Student: The target is the acetolactate synthase small subunit from the PVC group, possibly just one domain of it: MKSMKHIINCLVENQPGVLARIVGLISGRGYNIETLNVGPTEDPTVSKMTIVVPGDSHVIEQVTHQLSKQIDVIEVVNMTNRRHLDRELILVRVATESHNARAEIVDLAALFRGHVVSVQEDSVTIQMVGNQETVADFLCLMKPYSIVDISRTGVIAVGREAPGASAAKG

The starting design is a 75-residue minibinder: DELEFEVESFVDEEDGEEYIRIALRKGDEFLAFKIPKDHPDFARLVELVLSKMAEIFGLDGLDEVLEAVENVLNN

The predicted pose of the binder on its target:
């Protein structure tokens, strides 16, 4: 129960092999990657990777340190210890064995601000965007119904500073 | 494993709105959800979620959790 999940944002040059090198670095040192998301920034030559790694604070310090030494890595930020916003998009198809089950699934989806994006004879597909806790709780609440298919982006994160707060590190 | 639960009122820092959070733990299983305090279907949705939580945890019901929700709402 001491293992924590850490969100790391890593700005990288958008060049062939960078993703493989970063994944290889983390995996080669025995750290697990729970989720990985990558996409370009507003600068098409720069991409942002969001990596979720389980481990204690020592693990995260080592992972962050090793990533920052890589030539293609521009910046590494441990988002977990900073004010941030995090979101993950999921598409989940849930079996509907009855009209009552369908109605309940739709109600639960709405509570979590999800949307029905497809309806089939024996299932509904829910699009949901939420932070890590919200997504996990929603998926847990779907256990009584049966998830027949799921696709997830993995979390992404951006920093958040309160209005009037210092821009100083920290 | 004994059921542990927590019900609390809090203000979410992302949207500034007041919520009721309900969290249950039994052994390695954990489940929480939050609902806006002023949700127009508050009672119905809490009962629906609690019925599913009870199903997930293998319990007949969660009356003590519902009572705790009512206590938080009244204070």
């Amino acid at each position: 129960m001491k293992s924590m999940k850490h969100i790391i944002n890593c700005l990288v040059e958008n060049q062939p092999g960078v993703l493989a090198r970063i994944v290889g670095l983390i995996s080669g040192r025995g750290y697990n990657i729970e989720t990985l998301n990558v996409g370009p920034t507003e600068d098409p030559t720069v991409s942002k990777m969001t990596i979720v790694v389980p481990g204690d604070s020592h693990v995260i310090e080592q992972v962050t340190h090793q990533l920052s030494k890589q030539i293609d890595v521009i910046e590494v930020v441990n988002m977990t210890n900073r004010r941030h916003l995090d979101r993950e998009l999921i598409l989940v198809r849930v079996a509907t064995e009855s009209h009552n089950a369908r109605a309940e699934i739709v109600d639960l989806a709405a509570l979590f601000r999800g949307h029905v994006v497809s309806v089939q004879e024996d299932s509904v597909t829910i699009q949901m965007v939420g932070n890590q806790e919200t997504v996990a709780d929603f998926l847990c609440l779907m256990k009584p119904y049966s998830i027949v298919d799921i696709s997830r982006t993995g979390v992404i994160a951006v920093g958040r500073e309160a209005p009037g707060a210092s821009a100083a590190k920290g | 494993d004994e059921l542990e639960f927590e019900v609390e009122s809090f203000v979410d820092e992302e949207d500034g709105e007041e919520y009721i959070r309900i969290a249950l733990r039994k052994g390695d299983e954990f489940l929480a959800f939050k609902i806006p305090k002023d949700h127009p279907d508050f009672a119905r949705l809490v009962e629906l979620v609690l019925s599913k939580m009870a199903e997930i945890f293998g319990l007949d019901g969660l009356d003590e959790v519902l009572e705790a929700v009512e206590n938080v709402l009244n204070n």

Where do they meet?

Tutor: All structures and binding outcomes here are computed, not measured. The binder's third strand and first helix cover a helical patch on the target, where nonpolar L108, L111, C140 and L141 sit among acidic E104, D107 and D137. Target P144 and Y145 extend the patch into a loop.

Student: What does F10→S + E14→K do, in the binder's first strand and the following loop?

Tutor: Predicted binding improves, and this variant becomes the parent, the design that further mutations build on. Position 10 has no steady target contact before or after. E14 lies against target L85 and forms a salt bridge with R87, and lysine gives up both. Binder E13 also loses its bridge to target R83, while binder E29 gains one to target K143, and binder F33 and M53 meet target F112 and C140, respectively. Those gains may outweigh the losses, but neither mutation can be credited alone.

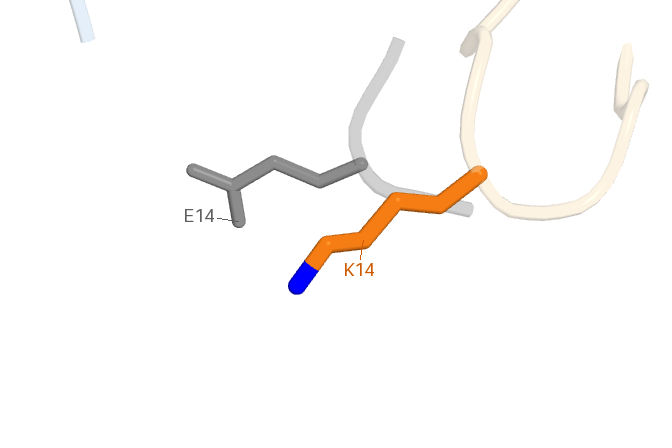
E14→K, with the old binder overlaid on the new pose, the old side chain gray and the new orange; target residues, otherwise blue, are too distant to draw. The close-ups each come from a single predicted structure, whose polar contacts are dashed; the text follows the consensus of the predictions, so the two can differ.

Student: And F30→T, in the third strand?

Tutor: This also improves predicted binding, so T30 joins the parent. Both side chains only graze target D137 and C140, so the contacts don't explain the gain.

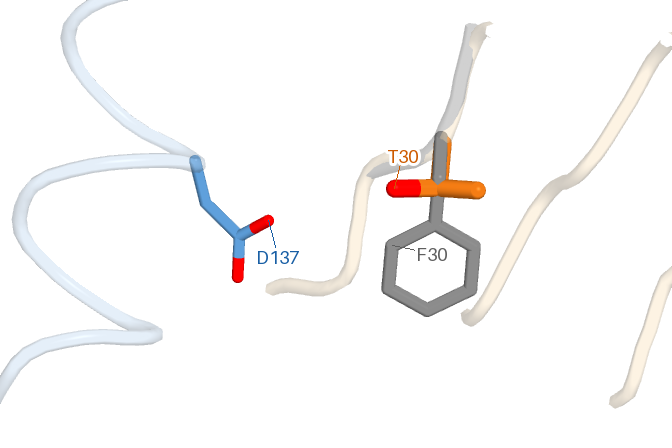
F30→T beside target D137.

Student: What about its neighbor, E29→W?

Tutor: Predicted binding is reduced, and E29 stays. Glutamate pairs with the positive charge of target K143, which tryptophan merely brushes. Binder M53 also loses its packing against target C140 and L141. The missing salt bridge is a plausible cause, despite some new packing by binder L31 and I56.

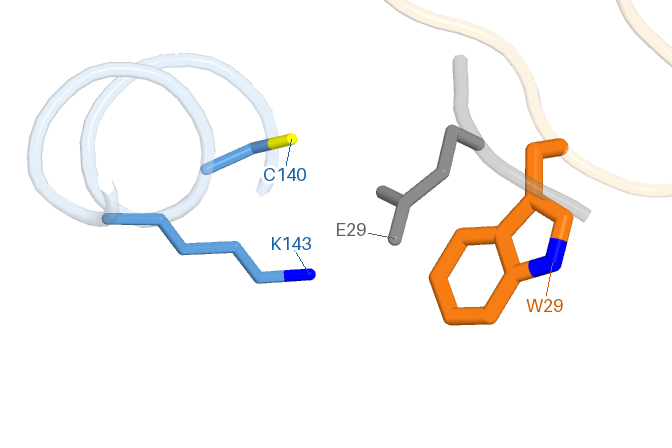
E29→W with target C140 and K143.

Student: How does L31→R + F33→L fare, on the same strand?

Tutor: It greatly reduces predicted binding, so neither mutation is kept. L31 rests on target D137 and L141. Arginine forms a salt bridge with D137 and reaches C140, but leaves L141 and puts a positive charge near target K143. L33 retains the contact with target F112 and adds L111. Placing a charge on a partly nonpolar surface may be costly, though the two mutations aren't separated.

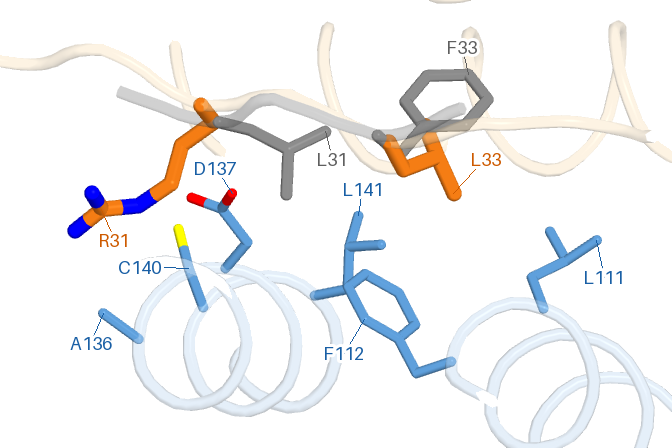
L31→R + F33→L among target L111, F112, D137, C140 and L141.

Student: In the first helix, what happens with L48→V?

Tutor: Predicted binding falls sharply, and the parent keeps leucine. L48 nestles against target E104 and L108, whereas the shorter valine makes no lasting contact. The pose shifts, and the losses include binder E29's bridge to target K143 and binder L31's contact with target L141. Leucine's reach seems to help seat the whole binder.

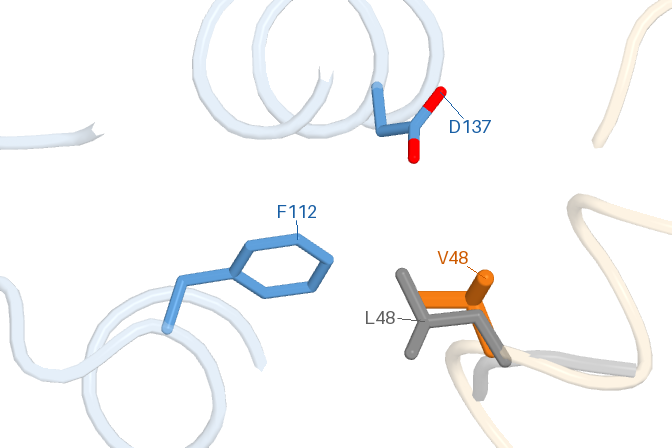
L48→V with target F112 and D137, the old binder overlaid on the new pose.

Student: And E55→L + I56→L, further along that helix?

Tutor: The pair reduces predicted binding and is dropped. Position 55 touches target P144 either way. L56 keeps isoleucine's contacts with target C140, K143 and P144, and even adds L141. Nothing in those contacts accounts for the decline.

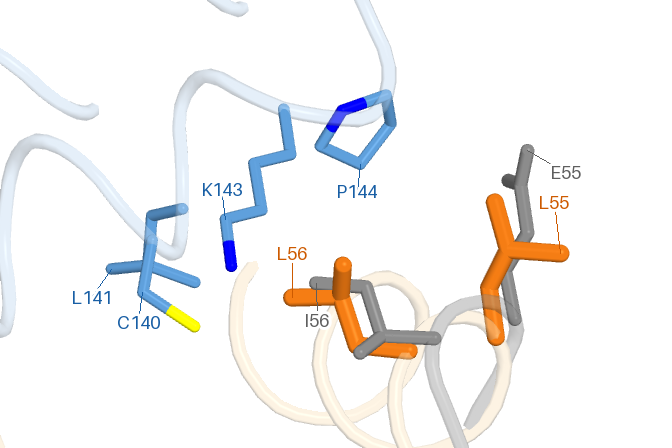
E55→L + I56→L with target C140, L141, K143 and P144.

Student: What comes of I35→L + L45→I, one in the third strand and one in the helix?

Tutor: Predicted binding is reduced, so the parent stands. Binder I35 and L45 both press against target L111. Afterward, L35 hardly reaches it, and I45 retains only target D107. Binder F33 also loses target F112. Leucine and isoleucine are the same size but branch differently, so shape probably matters at one or both positions.

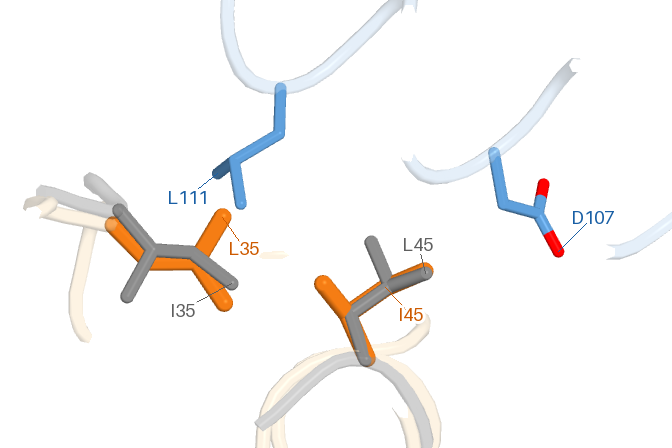
I35→L + L45→I beside target D107 and L111.

Student: How about L45→F + K52→E, both in the helix?

Tutor: There is a large reduction in predicted binding, and both are discarded. In the parent, K52 forms a salt bridge with target E104 and lies along P144 and Y145. The variant adopts a different pose: E52 sits on target L111, and position 45 moves from target D107 and L111 to D137, C140 and L141. Repulsion from E104, the bulkier ring, or both could drive the move.

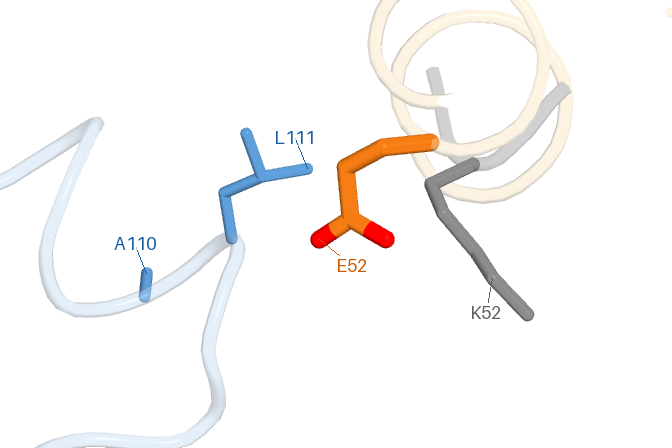
K52→E with target A110 and L111, the old binder overlaid on the new pose.

Student: Back on the third strand, what does A32→G + F33→V give?

Tutor: Improved predicted binding, and a new parent. G32 preserves alanine's hydrogen bond to target D137, which runs through the binder's backbone and needs no side chain there. V33 still meets target F112 and adds L141. Elsewhere, binder D15 and R21 gain salt bridges to target R113 and E133, respectively, while binder V49 and M53 lose some packing. Smaller residues may let the strand settle more snugly, though their separate contributions are unknown.

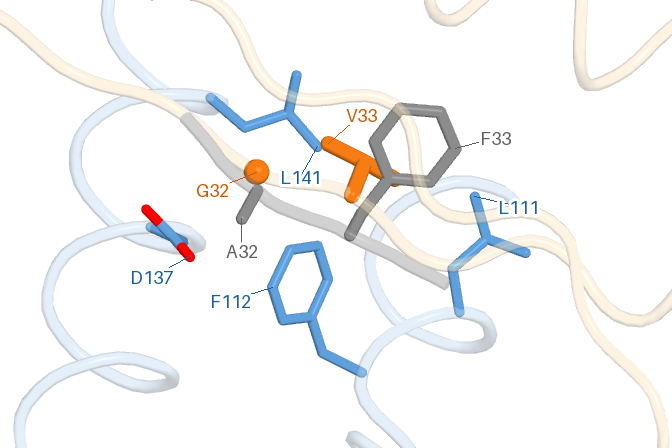
A32→G + F33→V with target L111, F112, D137 and L141.

Student: What about I35→F + R44→Q?

Tutor: That variant has reduced predicted binding and is set aside. Phenylalanine contacts target L111 just as isoleucine does. In the binder's helix, R44 forms a salt bridge with target D107, while neutral glutamine finds no steady partner. Losing that charge pair is a likely cost, but the ring could contribute too.

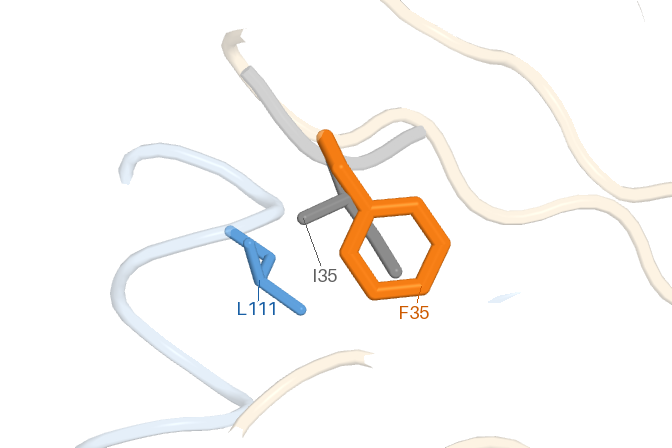
I35→F beside target L111.

Student: And E29→M + L31→H?

Tutor: Predicted binding drops, so E29 and L31 remain. Methionine loses the salt bridge to target K143, and binder I56 also loses touch with that lysine. Histidine keeps leucine's contacts with target D137, C140 and L141, although it is more polar. The result fits a useful role for the bridge, as E29→W suggests, without clearing histidine.

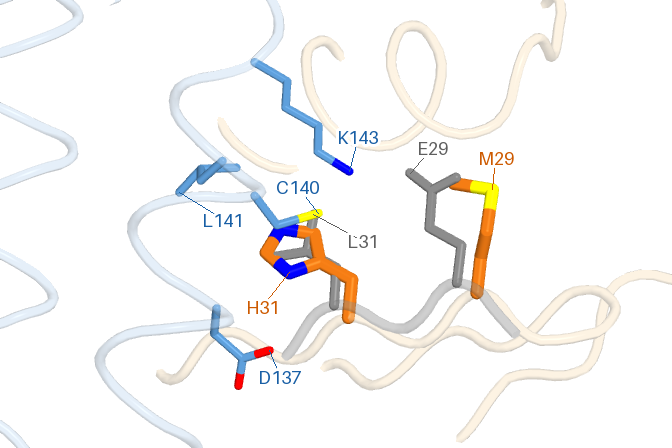
E29→M + L31→H with target D137, C140, L141 and K143.

Student: How does K14→Q + T30→R compare with the parent?

Tutor: Predicted binding is essentially unchanged, and the parent is retained. In this parent, K14 sits near the like charge of target R87, which neutral glutamine only skims. R30 replaces threonine's glancing contacts with salt bridges to target E133 and D137. Both changes look favorable, but perhaps competition from water leaves little net benefit.

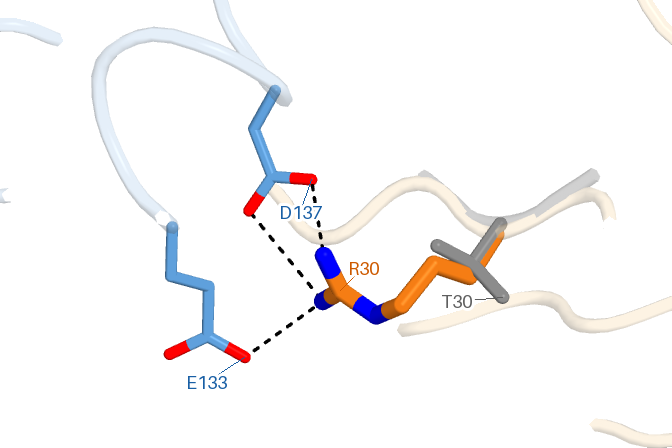
T30→R with target E133 and D137.

Student: What does E55→Q do by itself?

Tutor: It leaves predicted binding about the same and isn't adopted. Both side chains rest on target P144. Proline offers no charge to pair with, which may be why the similarly shaped amide serves as well as the acid.

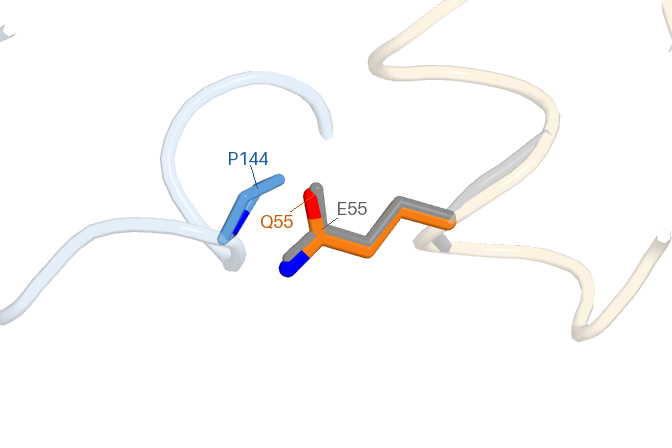
E55→Q beside target P144.

Student: And I35→M?

Tutor: Predicted binding holds level, so isoleucine stays. Flexible, nonpolar methionine covers target L111 too, apparently doing the same job.

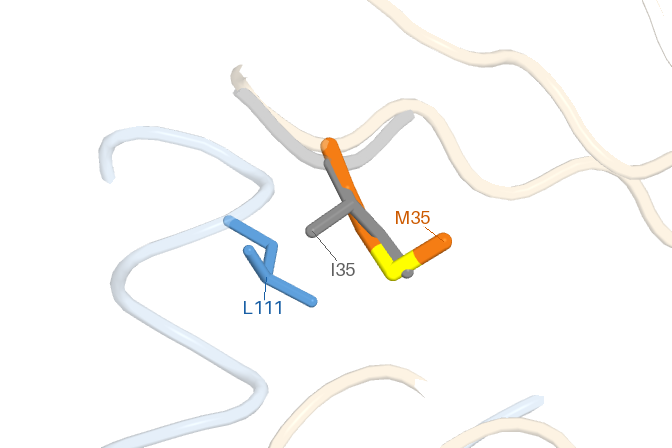
I35→M beside target L111.

Student: What happens with T30→M?

Tutor: There is no appreciable change in predicted binding, and T30 is kept. Like threonine, methionine makes only faint contact with target D137 and C140, so its extra length seems to add nothing.

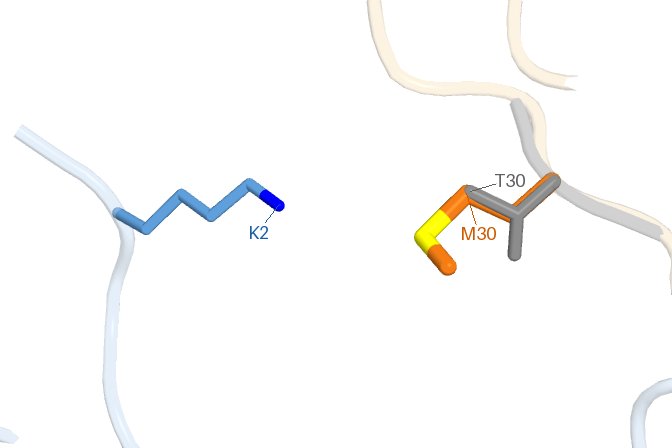
T30→M with target K2.

Student: Which design comes out best overall?

Tutor: The parent carrying F10→S + E14→K + F30→T + A32→G + F33→V. Its predicted binding is greatly improved over the start, and its interface is modelled with confidence.

Its sequence is: DELEFEVESSVDEKDGEEYIRIALRKGDETLGVKIPKDHPDFARLVELVLSKMAEIFGLDGLDEVLEAVENVLNN

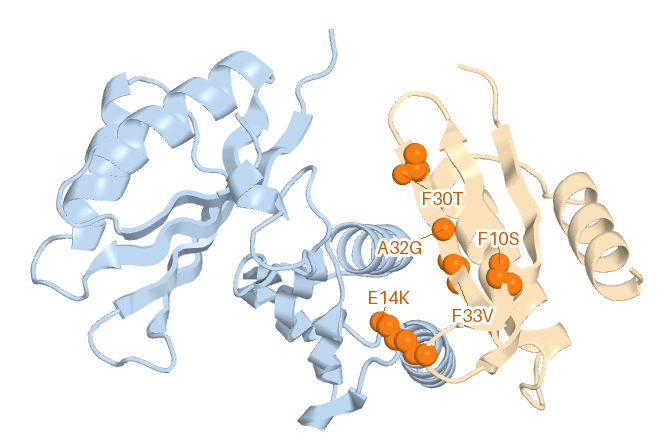
The whole final complex, with the target pale blue, the binder pale orange and side chains that differ from the start as orange spheres.

Student: So what does this target want from a binder?

Tutor: The predictions favor a closely fitted nonpolar center. On the binder's strand, that means leucine at 31 against target C140 and L141, the compact G32 and V33 pair, with a backbone hydrogen bond to target D137, and isoleucine or methionine at 35 over target L111. On the helix, L48 reaches target E104 and L108, with binder L45 and I56 packing on either side.

Around that center they favor complementary charges: binder E29 with target K143, binder R44 with target D107, and binder K52 with target E104, although the latter two are changed only alongside other mutations. Binder position 55 accepts glutamine, and position 30 accepts threonine, methionine or, together with Q14, arginine, but does less well with phenylalanine.

The predictions argue most directly against shortening binder L48 or replacing E29's charge with a bulky ring. Paired mutations also caution against charged or polar residues at 31 and a reversed charge at 52. An extra contact or salt bridge alone is no guarantee of improved predicted binding.